Mutating a minibinder against a Rhodomicrobium NUDIX hydrolase

The target is a NUDIX hydrolase from Rhodomicrobium.

Target sequence: MSSFYPRAGVSIAVFRGSAVLLVRRGKAPYAGMWSLPGGAVLLGETAREAAGRELFEETGFLASALTLGDVADALARDDEGAVAVHYMIAVFAAEDVTGVLAAGGDAAEARFFTDEQRVRLVCTPGLETAIGNAKAALSKGSS

Starting binder sequence: GVAGLSPGERLRVQRALNRRMRALVAEIDALAAKVERDGSRAAARASERDLRELRAIQDFLSENGFKINLPYKF

Structure prediction before any mutation:
């Protein structure tokens, strides 16, 4: 059932050198496609709490710090023009993580990819913009 | 590319390709569920073919300045 309001979501771009952590989705929607770790914000969570939870659940990693890099709109309409999907997604960036990488939750696979390695992947919509904005946020914060 | 299309033609192309992408996503999701249920190799191969087509459409729309409009939740 469509809500009267947009739903809140989070994504986390973890960078390790020139590579970014992606997960391959195991279930609908977009099964088999690669995306940033992420998911819906649950009732009672802050966006940062949701980001930490989703990152751990899907990848086994814990981030020491999360930098907000973007707020993305995932807005889609049906053929009649009615809103079919509406998320506002807080995209976080991280570099320093602990834990052992292991795909979990709804993620079928989790791996780091350089830009070159990522070219052939089938990715969810908006991924490249999200990665770019997250990377830029870390560069500004690191000075 | 899309040189020579009128604004109306561009809109029709954008709508048609977004409709096809939505159909592909729905089929891919159904095929993934079938692979999960019974390990169907045929469903896995069909899903891979559909993923390649989906990527090609995404690339075409992105490279040519079209809007991508996919209605599924994240």
């Amino acid at each position: 059932m469509s809500s009267f309001y947009p739903r809140a979501g989070v994504s986390i771009a973890v960078f390790r050198g020139s590579a970014v952590l992606l997960v391959r989705r195991g279930k609908a929607p977009y099964a088999g496609m690669w995306s940033l770790p992420g998911g819906a914000v649950l009732l009672g969570e802050t966006a940062r709490e949701a980001a930490g939870r989703e990152l751990f659940e899907e990848t086994g990693f814990l981030a020491s710090a999360l930098t907000l890099g973007d707020v993305a709109d995932a807005l889609a309409r049906d053929d009649e023009g009615a809103v079919a999907v509406h998320y506002m997604i807080a995209v976080f960036a991280a570099e320093d993580v602990t834990g052992v990488l292991a795909a979990g939750g709804d993620a079928a696979e989790a791996r780091f990819f350089t830009d070159e390695q990522r070219v052939r992947l089938v990715c969810t919509p908006g991924l490249e913009t999200a990665i770019g904005n997250a990377k830029a946020a870390l560069s500004k914060g690191s000075s | 590319g899309v040189a020579g299309l009128s604004p109306g033609e561009r809109l029709r192309v954008q709508r048609a390709l977004n409709r096809r992408m939505r159909a592909l996503v729905a089929e891919i999701d159904a095929l993934a569920a079938k692979v999960e249920r019974d390990g169907s190799r045929a469903a896995a191969r069909a899903s891979e073919r559909d993923l390649r087509e989906l990527r090609a459409i995404q690339d075409f729309l992105s490279e040519n300045g079209f809007k991508i409009n996919l209605p599924y939740k994240f």

All structures and outcomes here are computed predictions, not laboratory measurements.

Problem 1. What does the loop mutation L70S do to the starting binder?

Solution. Predicted binding is weaker. Serine replaces a hydrophobic side chain with a small polar one, but neither design is placed reliably on the target, so contacts cannot explain the loss.

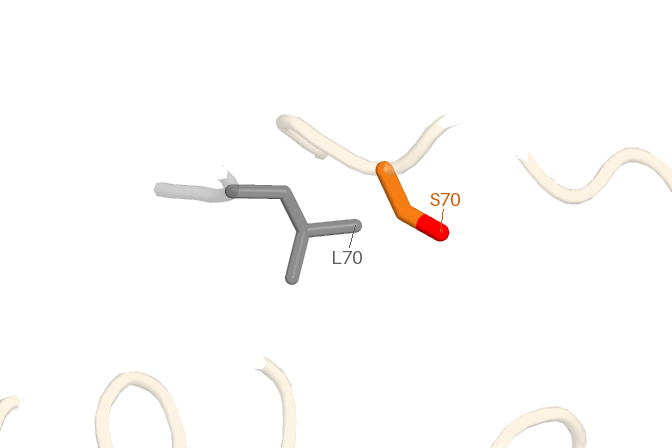
L70S, with the old binder laid onto the new pose and no target residue near enough to draw; close-ups show the old side chain gray, the new one orange and target residues blue. Throughout, dashed lines are the polar contacts of just the one model drawn; a bond that most other predictions lack is treated as absent in the text.

Problem 2. How does the starting design respond to R55Q and Q58Y, both in helix 2?

Solution. Predicted binding is about the same, and neither mutation is kept. The pair removes a positive charge and adds an aromatic ring, but the binder's position stays uncertain.

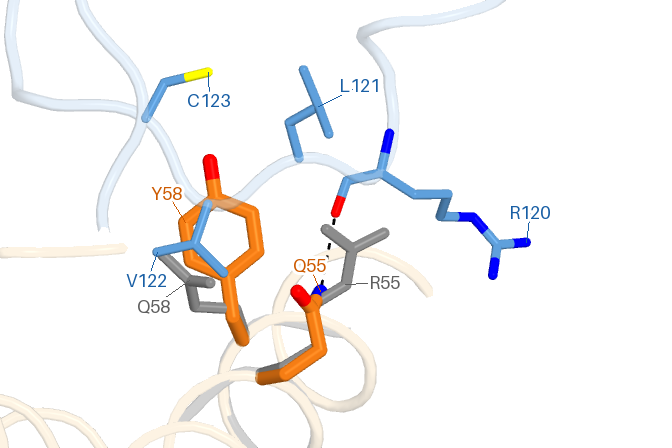
R55Q and Q58Y near target R120, L121, V122 and C123, with the old binder overlaid on the new pose.

Problem 3. What happens when L70K puts a charge in the binder's loop?

Solution. It is predicted to bind worse, again with no dependable contacts to inspect. Taken with L70S, this suggests that position 70 prefers a hydrophobic side chain.

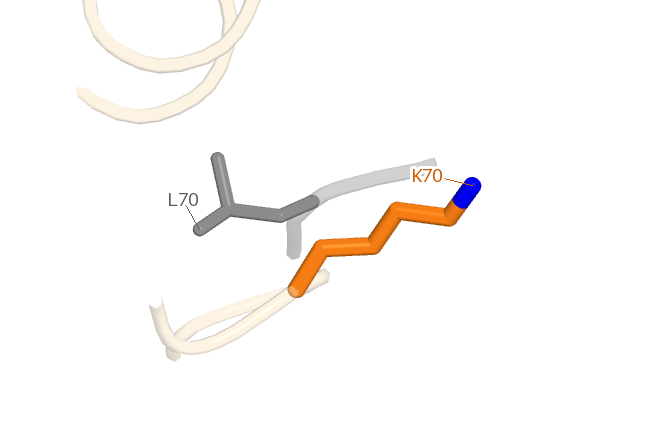
L70K, with the old binder overlaid on the new pose and no target residue within drawing distance.

Problem 4. What follows from R55M in helix 2 together with Y72I in the loop?

Solution. Predicted binding is essentially unchanged, so the start remains the best design so far. This variant does settle into a defined position, with binder M55 against target V122 and binder I72 against target D73, A74, P125 and G126. Plausible contacts alone do not make a design better.

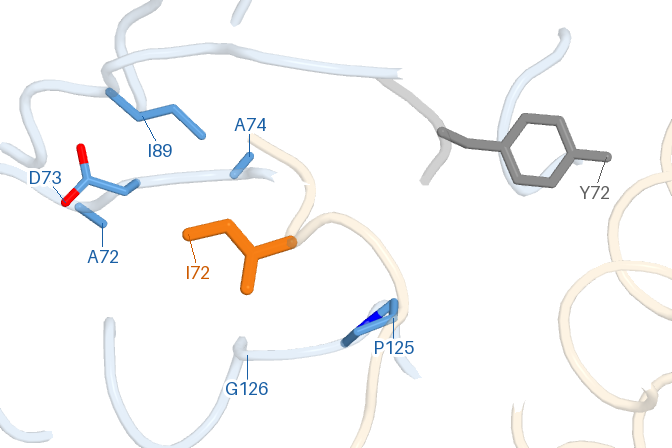
Y72I near target D73, A74, P125 and G126, with the old binder overlaid on the new pose.

Problem 5. How does the loop mutation L70F fare?

Solution. The model sees little difference, and leucine stays. The placement is still unreliable, but tolerating phenylalanine fits a hydrophobic preference here.

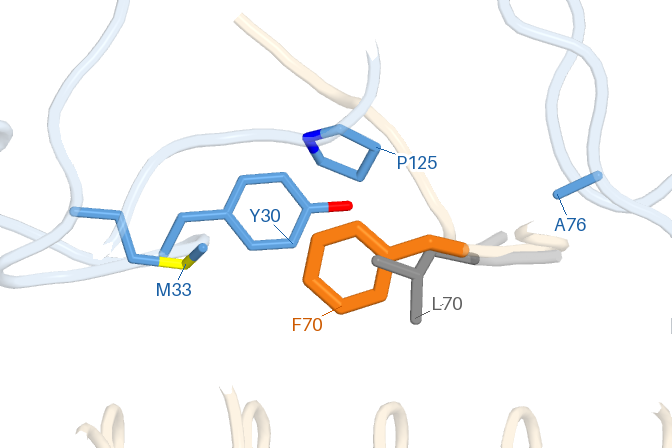
L70F with target Y30, M33, A76 and P125.

Problem 6. What does pairing R55V in helix 2 with L70W in the loop do?

Solution. It brings a predicted loss. Tryptophan may be too bulky, or the branched valine may suit the helix poorly. Without a trustworthy structure or separate trials, neither can be singled out.

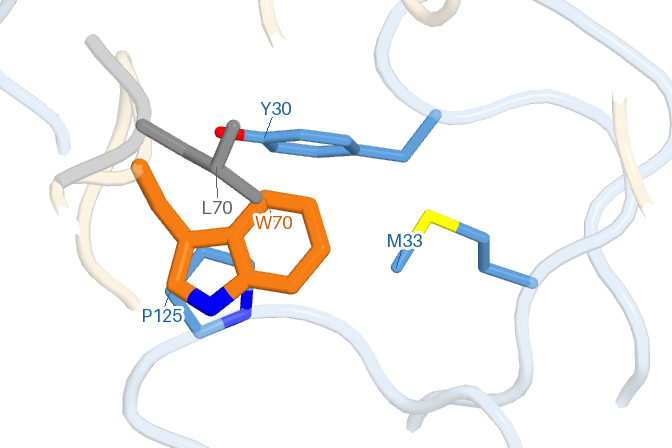
L70W near target Y30, M33 and P125, with the old binder overlaid on the new pose.

Problem 7. What comes of shortening a binder loop side chain with I68V?

Solution. Predicted binding stays level, and the starting design is retained. How either version meets the target is unresolved.

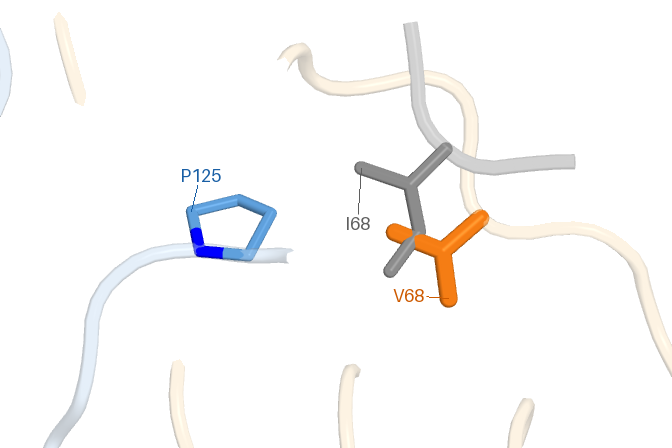
I68V beside target P125.

Problem 8. What happens when R55K exchanges one positive residue for another in helix 2?

Solution. Predicted binding is stronger, and this becomes the best design so far. The arginine version has no reliable placement, whereas binder K55 hydrogen bonds to the backbone of target V119 and L121 and lies against R120, L121 and V122. Both residues are positive, so charge alone cannot explain the gain. Lysine's reach and compact amino group probably suit these backbone carbonyls.

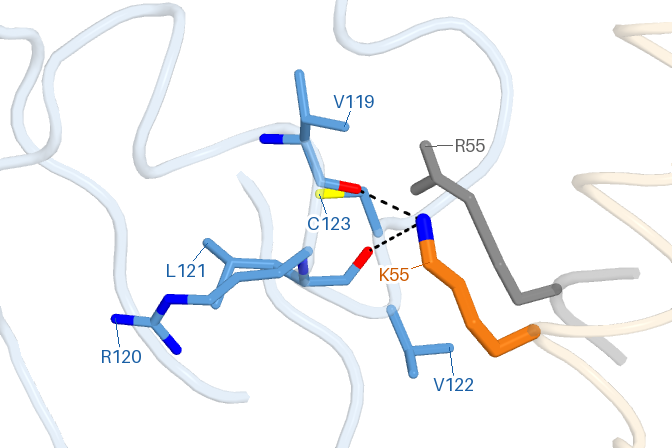
R55K with target V119, R120, L121, V122 and C123.

Problem 9. With K55 in place, what does F74P do at the binder's last loop position?

Solution. It gives a predicted gain and is carried forward. Binder F74 rests on target G39, Y87 and I89. Proline keeps those contacts, adds target G9 and makes a hydrogen bond from its own backbone to target R25. Binder P71 also takes over from Y72 in touching target A74. The smaller, rigid ring may hold the tail in a better-fitting shape.

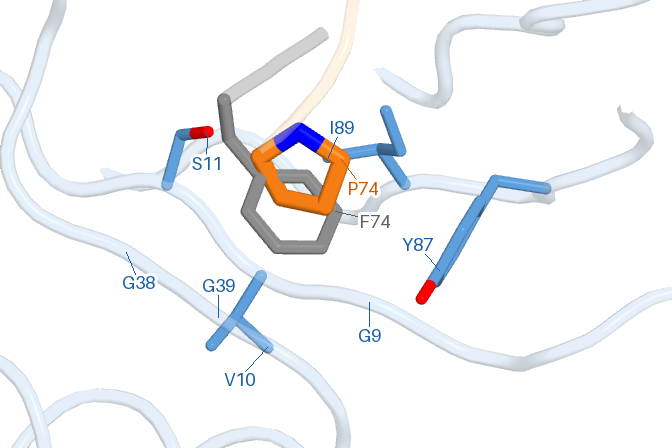
F74P among target G9, G39, Y87 and I89.

Problem 10. What is the effect of V25E in helix 1?

Solution. The predicted loss is large, so valine stays. Both side chains contact target Y30, and that alone does not explain the difference. A likely cost is pressing a charged group against an aromatic ring where a hydrophobic one sits comfortably.

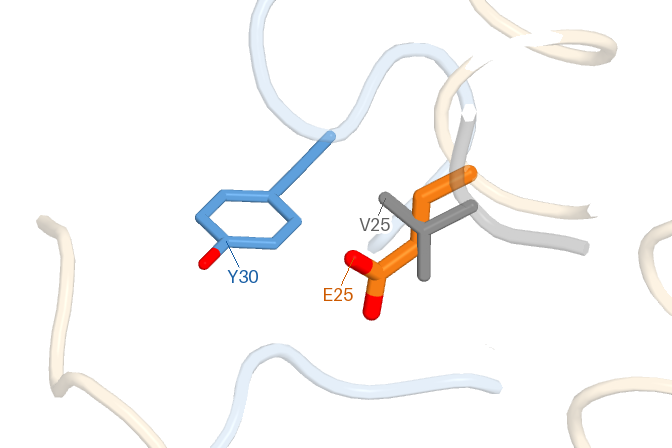
V25E beside target Y30.

Problem 11. How do L54F and Q58M, both in helix 2, change the design?

Solution. It is predicted to bind far better, and both mutations join the best design so far. Binder L54 touches target M33 and V122, while F54 touches M33 and P125. Binder Q58 hydrogen bonds to the backbone of target C123, while M58 leans on P125. Binder L51 also gains contact with target M33. Fuller hydrophobic coverage seems to outweigh the lost hydrogen bond, though the credit cannot be divided between the mutations.

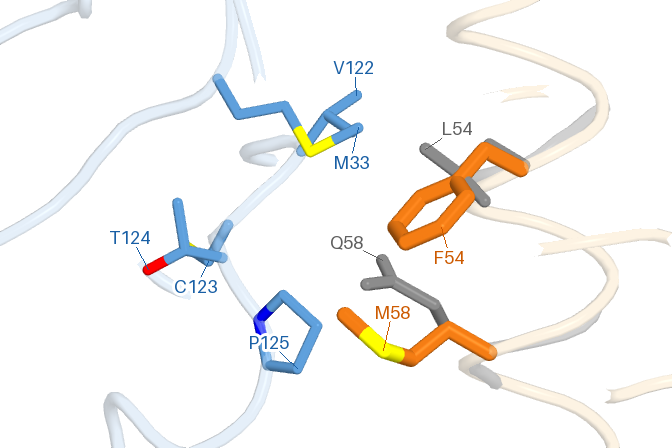
L54F and Q58M with target M33, V122, C123 and P125.

Problem 12. What comes of I28W in helix 1 combined with Y72I in the loop?

Solution. Predicted binding is far weaker, and both are dropped. Binder I28 only grazes target A31 and M33, whereas W28 hydrogen bonds to the A31 backbone. Binder Y72 hydrogen bonds to target S11 and nestles against I89, G126 and A130, but I72 sits elsewhere, on target Y30, M33, T124 and P125.

Binder N69 gains a hydrogen bond to the backbone of target R77, while binder F54, P71 and K73 lose target P125, A74 and Y30, respectively. Removing the tyrosine may unseat the tail, although the bulky tryptophan could also contribute.

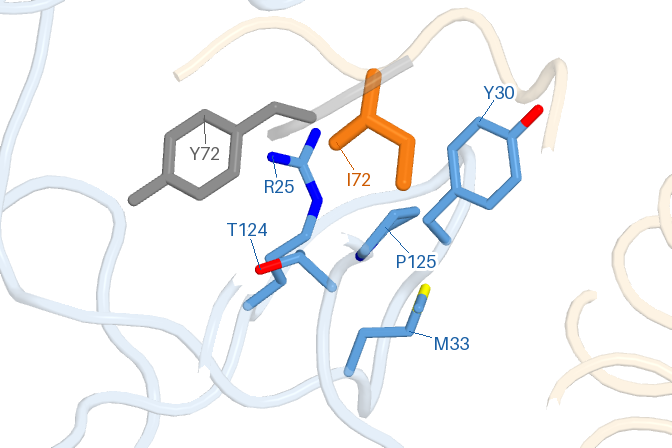
Y72I near target Y30, M33, T124 and P125, with the old binder overlaid on the new pose.

Problem 13. How does the binder fare with D29I in helix 1 and K73Y in the loop?

Solution. It is less likely to bind, by the model, and neither mutation is kept. Binder D29 touches target A28 and P29 and hydrogen bonds to the backbone of Y30 and A31; isoleucine retains only A28. Binder Y73 removes the positive charge near target R25 and adds contact with target V85, but loses lysine's hydrogen bond to target Y87. Binder Y72 also reaches target L127. The lost hydrogen bonds plausibly outweigh these additions, with each mutation's share unknown.

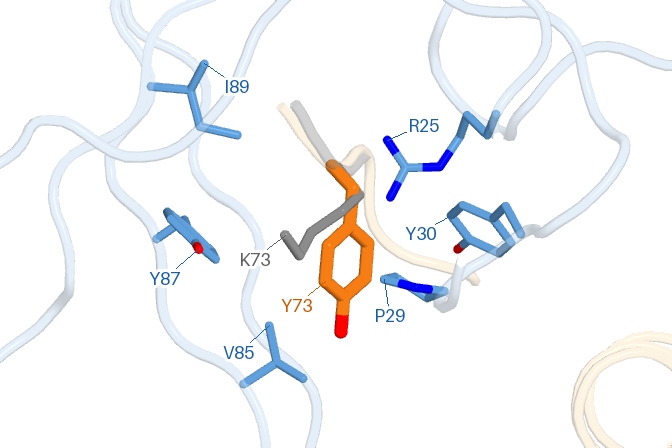
K73Y with target R25, P29, Y30, V85 and Y87.

Problem 14. What does K55L do in helix 2?

Solution. The design is predicted to bind far worse, so lysine stays. Leucine touches only target V122 and cannot make lysine's hydrogen bonds to the V119 and L121 backbone. Binder F54 loses target P125 and binder Y72 loses target A130, although binder R19 gains packing against target D79. Lysine's polar tip appears to help seat the wider interface.

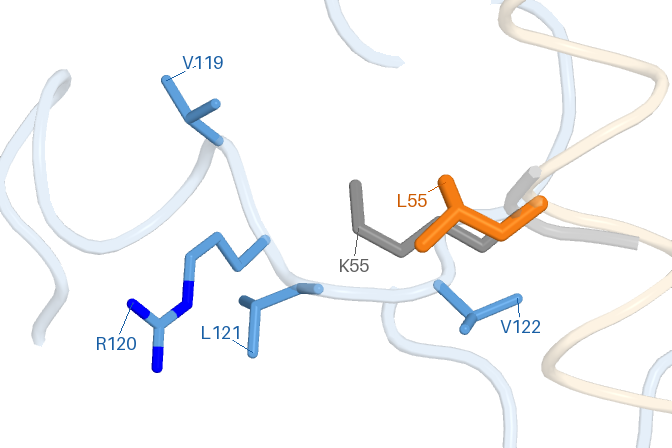
K55L with target V119, R120, L121 and V122.

Problem 15. What does the loop mutation I68V do in the best design so far?

Solution. Predicted binding hardly moves, and isoleucine is retained. Either side chain only brushes target P125, which probably explains the indifference.

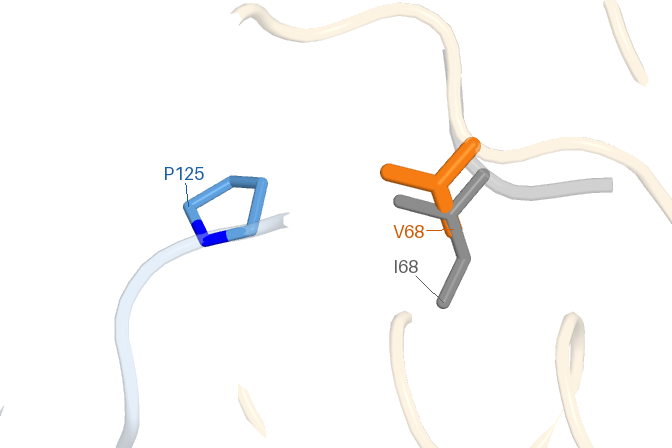
I68V next to target P125.

Problem 16. What happens when K55L in helix 2 comes with L70P in the loop?

Solution. There is a large predicted loss, and the pair is discarded. Beforehand, binder K55 bonds to the target backbone and binder L70 rests on target P125; afterwards, the binder cannot be placed with confidence. K55L is very costly alone, so proline's contribution is unclear.

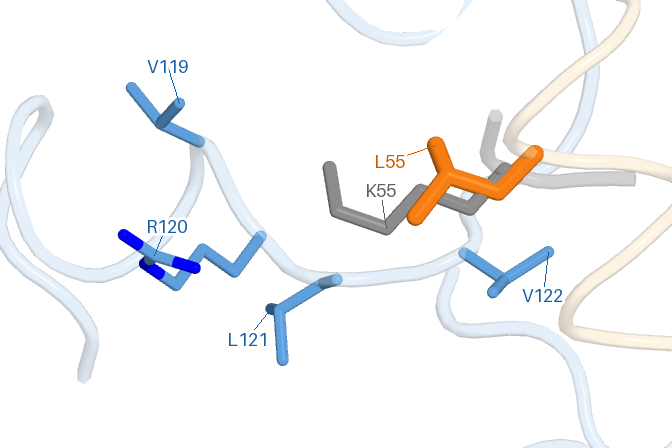
K55L near target V119, R120, L121 and V122.

Problem 17. How does P74D, at the tip of the binder's tail, affect the design?

Solution. Predicted binding is weaker, so proline stays. Binder P74 lies against target G39, Y87 and I89, and its backbone hydrogen bonds to target R25. Aspartate keeps only the contact with Y87. Elsewhere, binder Y72 gains contact with target A74, while binder F54 loses target P125. A charged side chain probably suits this largely nonpolar spot poorly, and the tail may be looser without proline's ring.

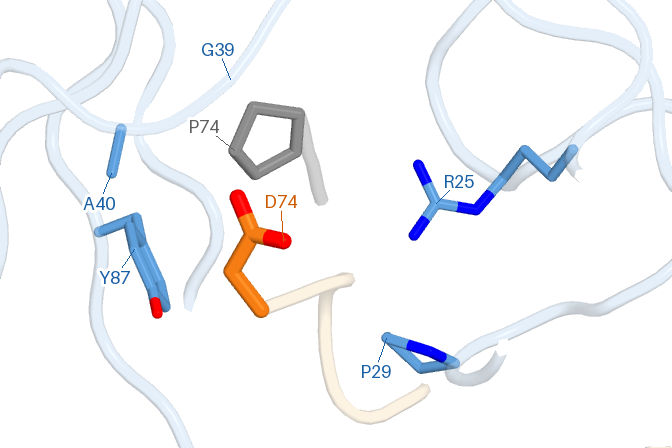
P74D near target R25, P29, G39, A40 and Y87, with the old binder overlaid on the new pose.

The best design overall comes from trial 11. It carries L54F, R55K, Q58M and F74P, has a confidently modelled interface and is predicted to bind far better than the start.

Final binder sequence: GVAGLSPGERLRVQRALNRRMRALVAEIDALAAKVERDGSRAAARASERDLREFKAIMDFLSENGFKINLPYKP

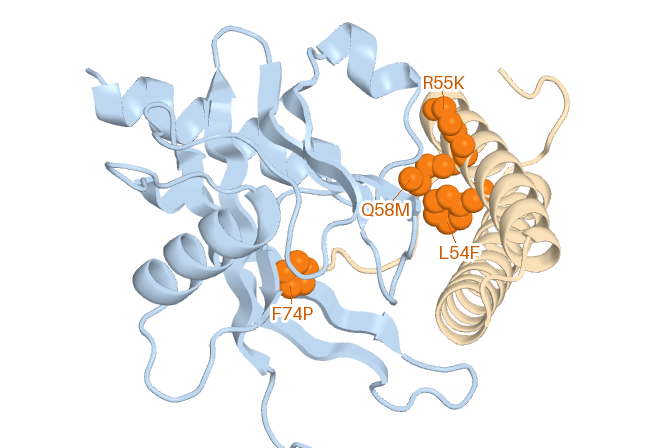
The whole final complex, with the target pale blue, the binder pale orange and side chains that differ from the start as orange spheres.

The predictions favor a binder that combines hydrophobic packing with well-placed hydrogen bonds. On helix 2, they favor lysine at 55 for the backbone of target V119 and L121, and phenylalanine at 54 together with methionine at 58. That pair covers the target's M33 and P125 patch alongside binder L51 and L70. On helix 1, the favored design has hydrophobic V25 against target Y30 and D29 bonding to the backbone of target Y30 and A31. Binder R19 forms a modelled salt bridge with target D79, though no trial mutates it.

In the binder's tail, the predictions favor proline at 74, against target G39, Y87 and I89. They also support keeping binder Y72 and K73 for their hydrogen bonds to target S11 and Y87, although that evidence, like the evidence for D29, comes from paired mutations. They argue against acidic residues at binder positions 25 and 74, serine or lysine at 70, and trading lysine for leucine at 55.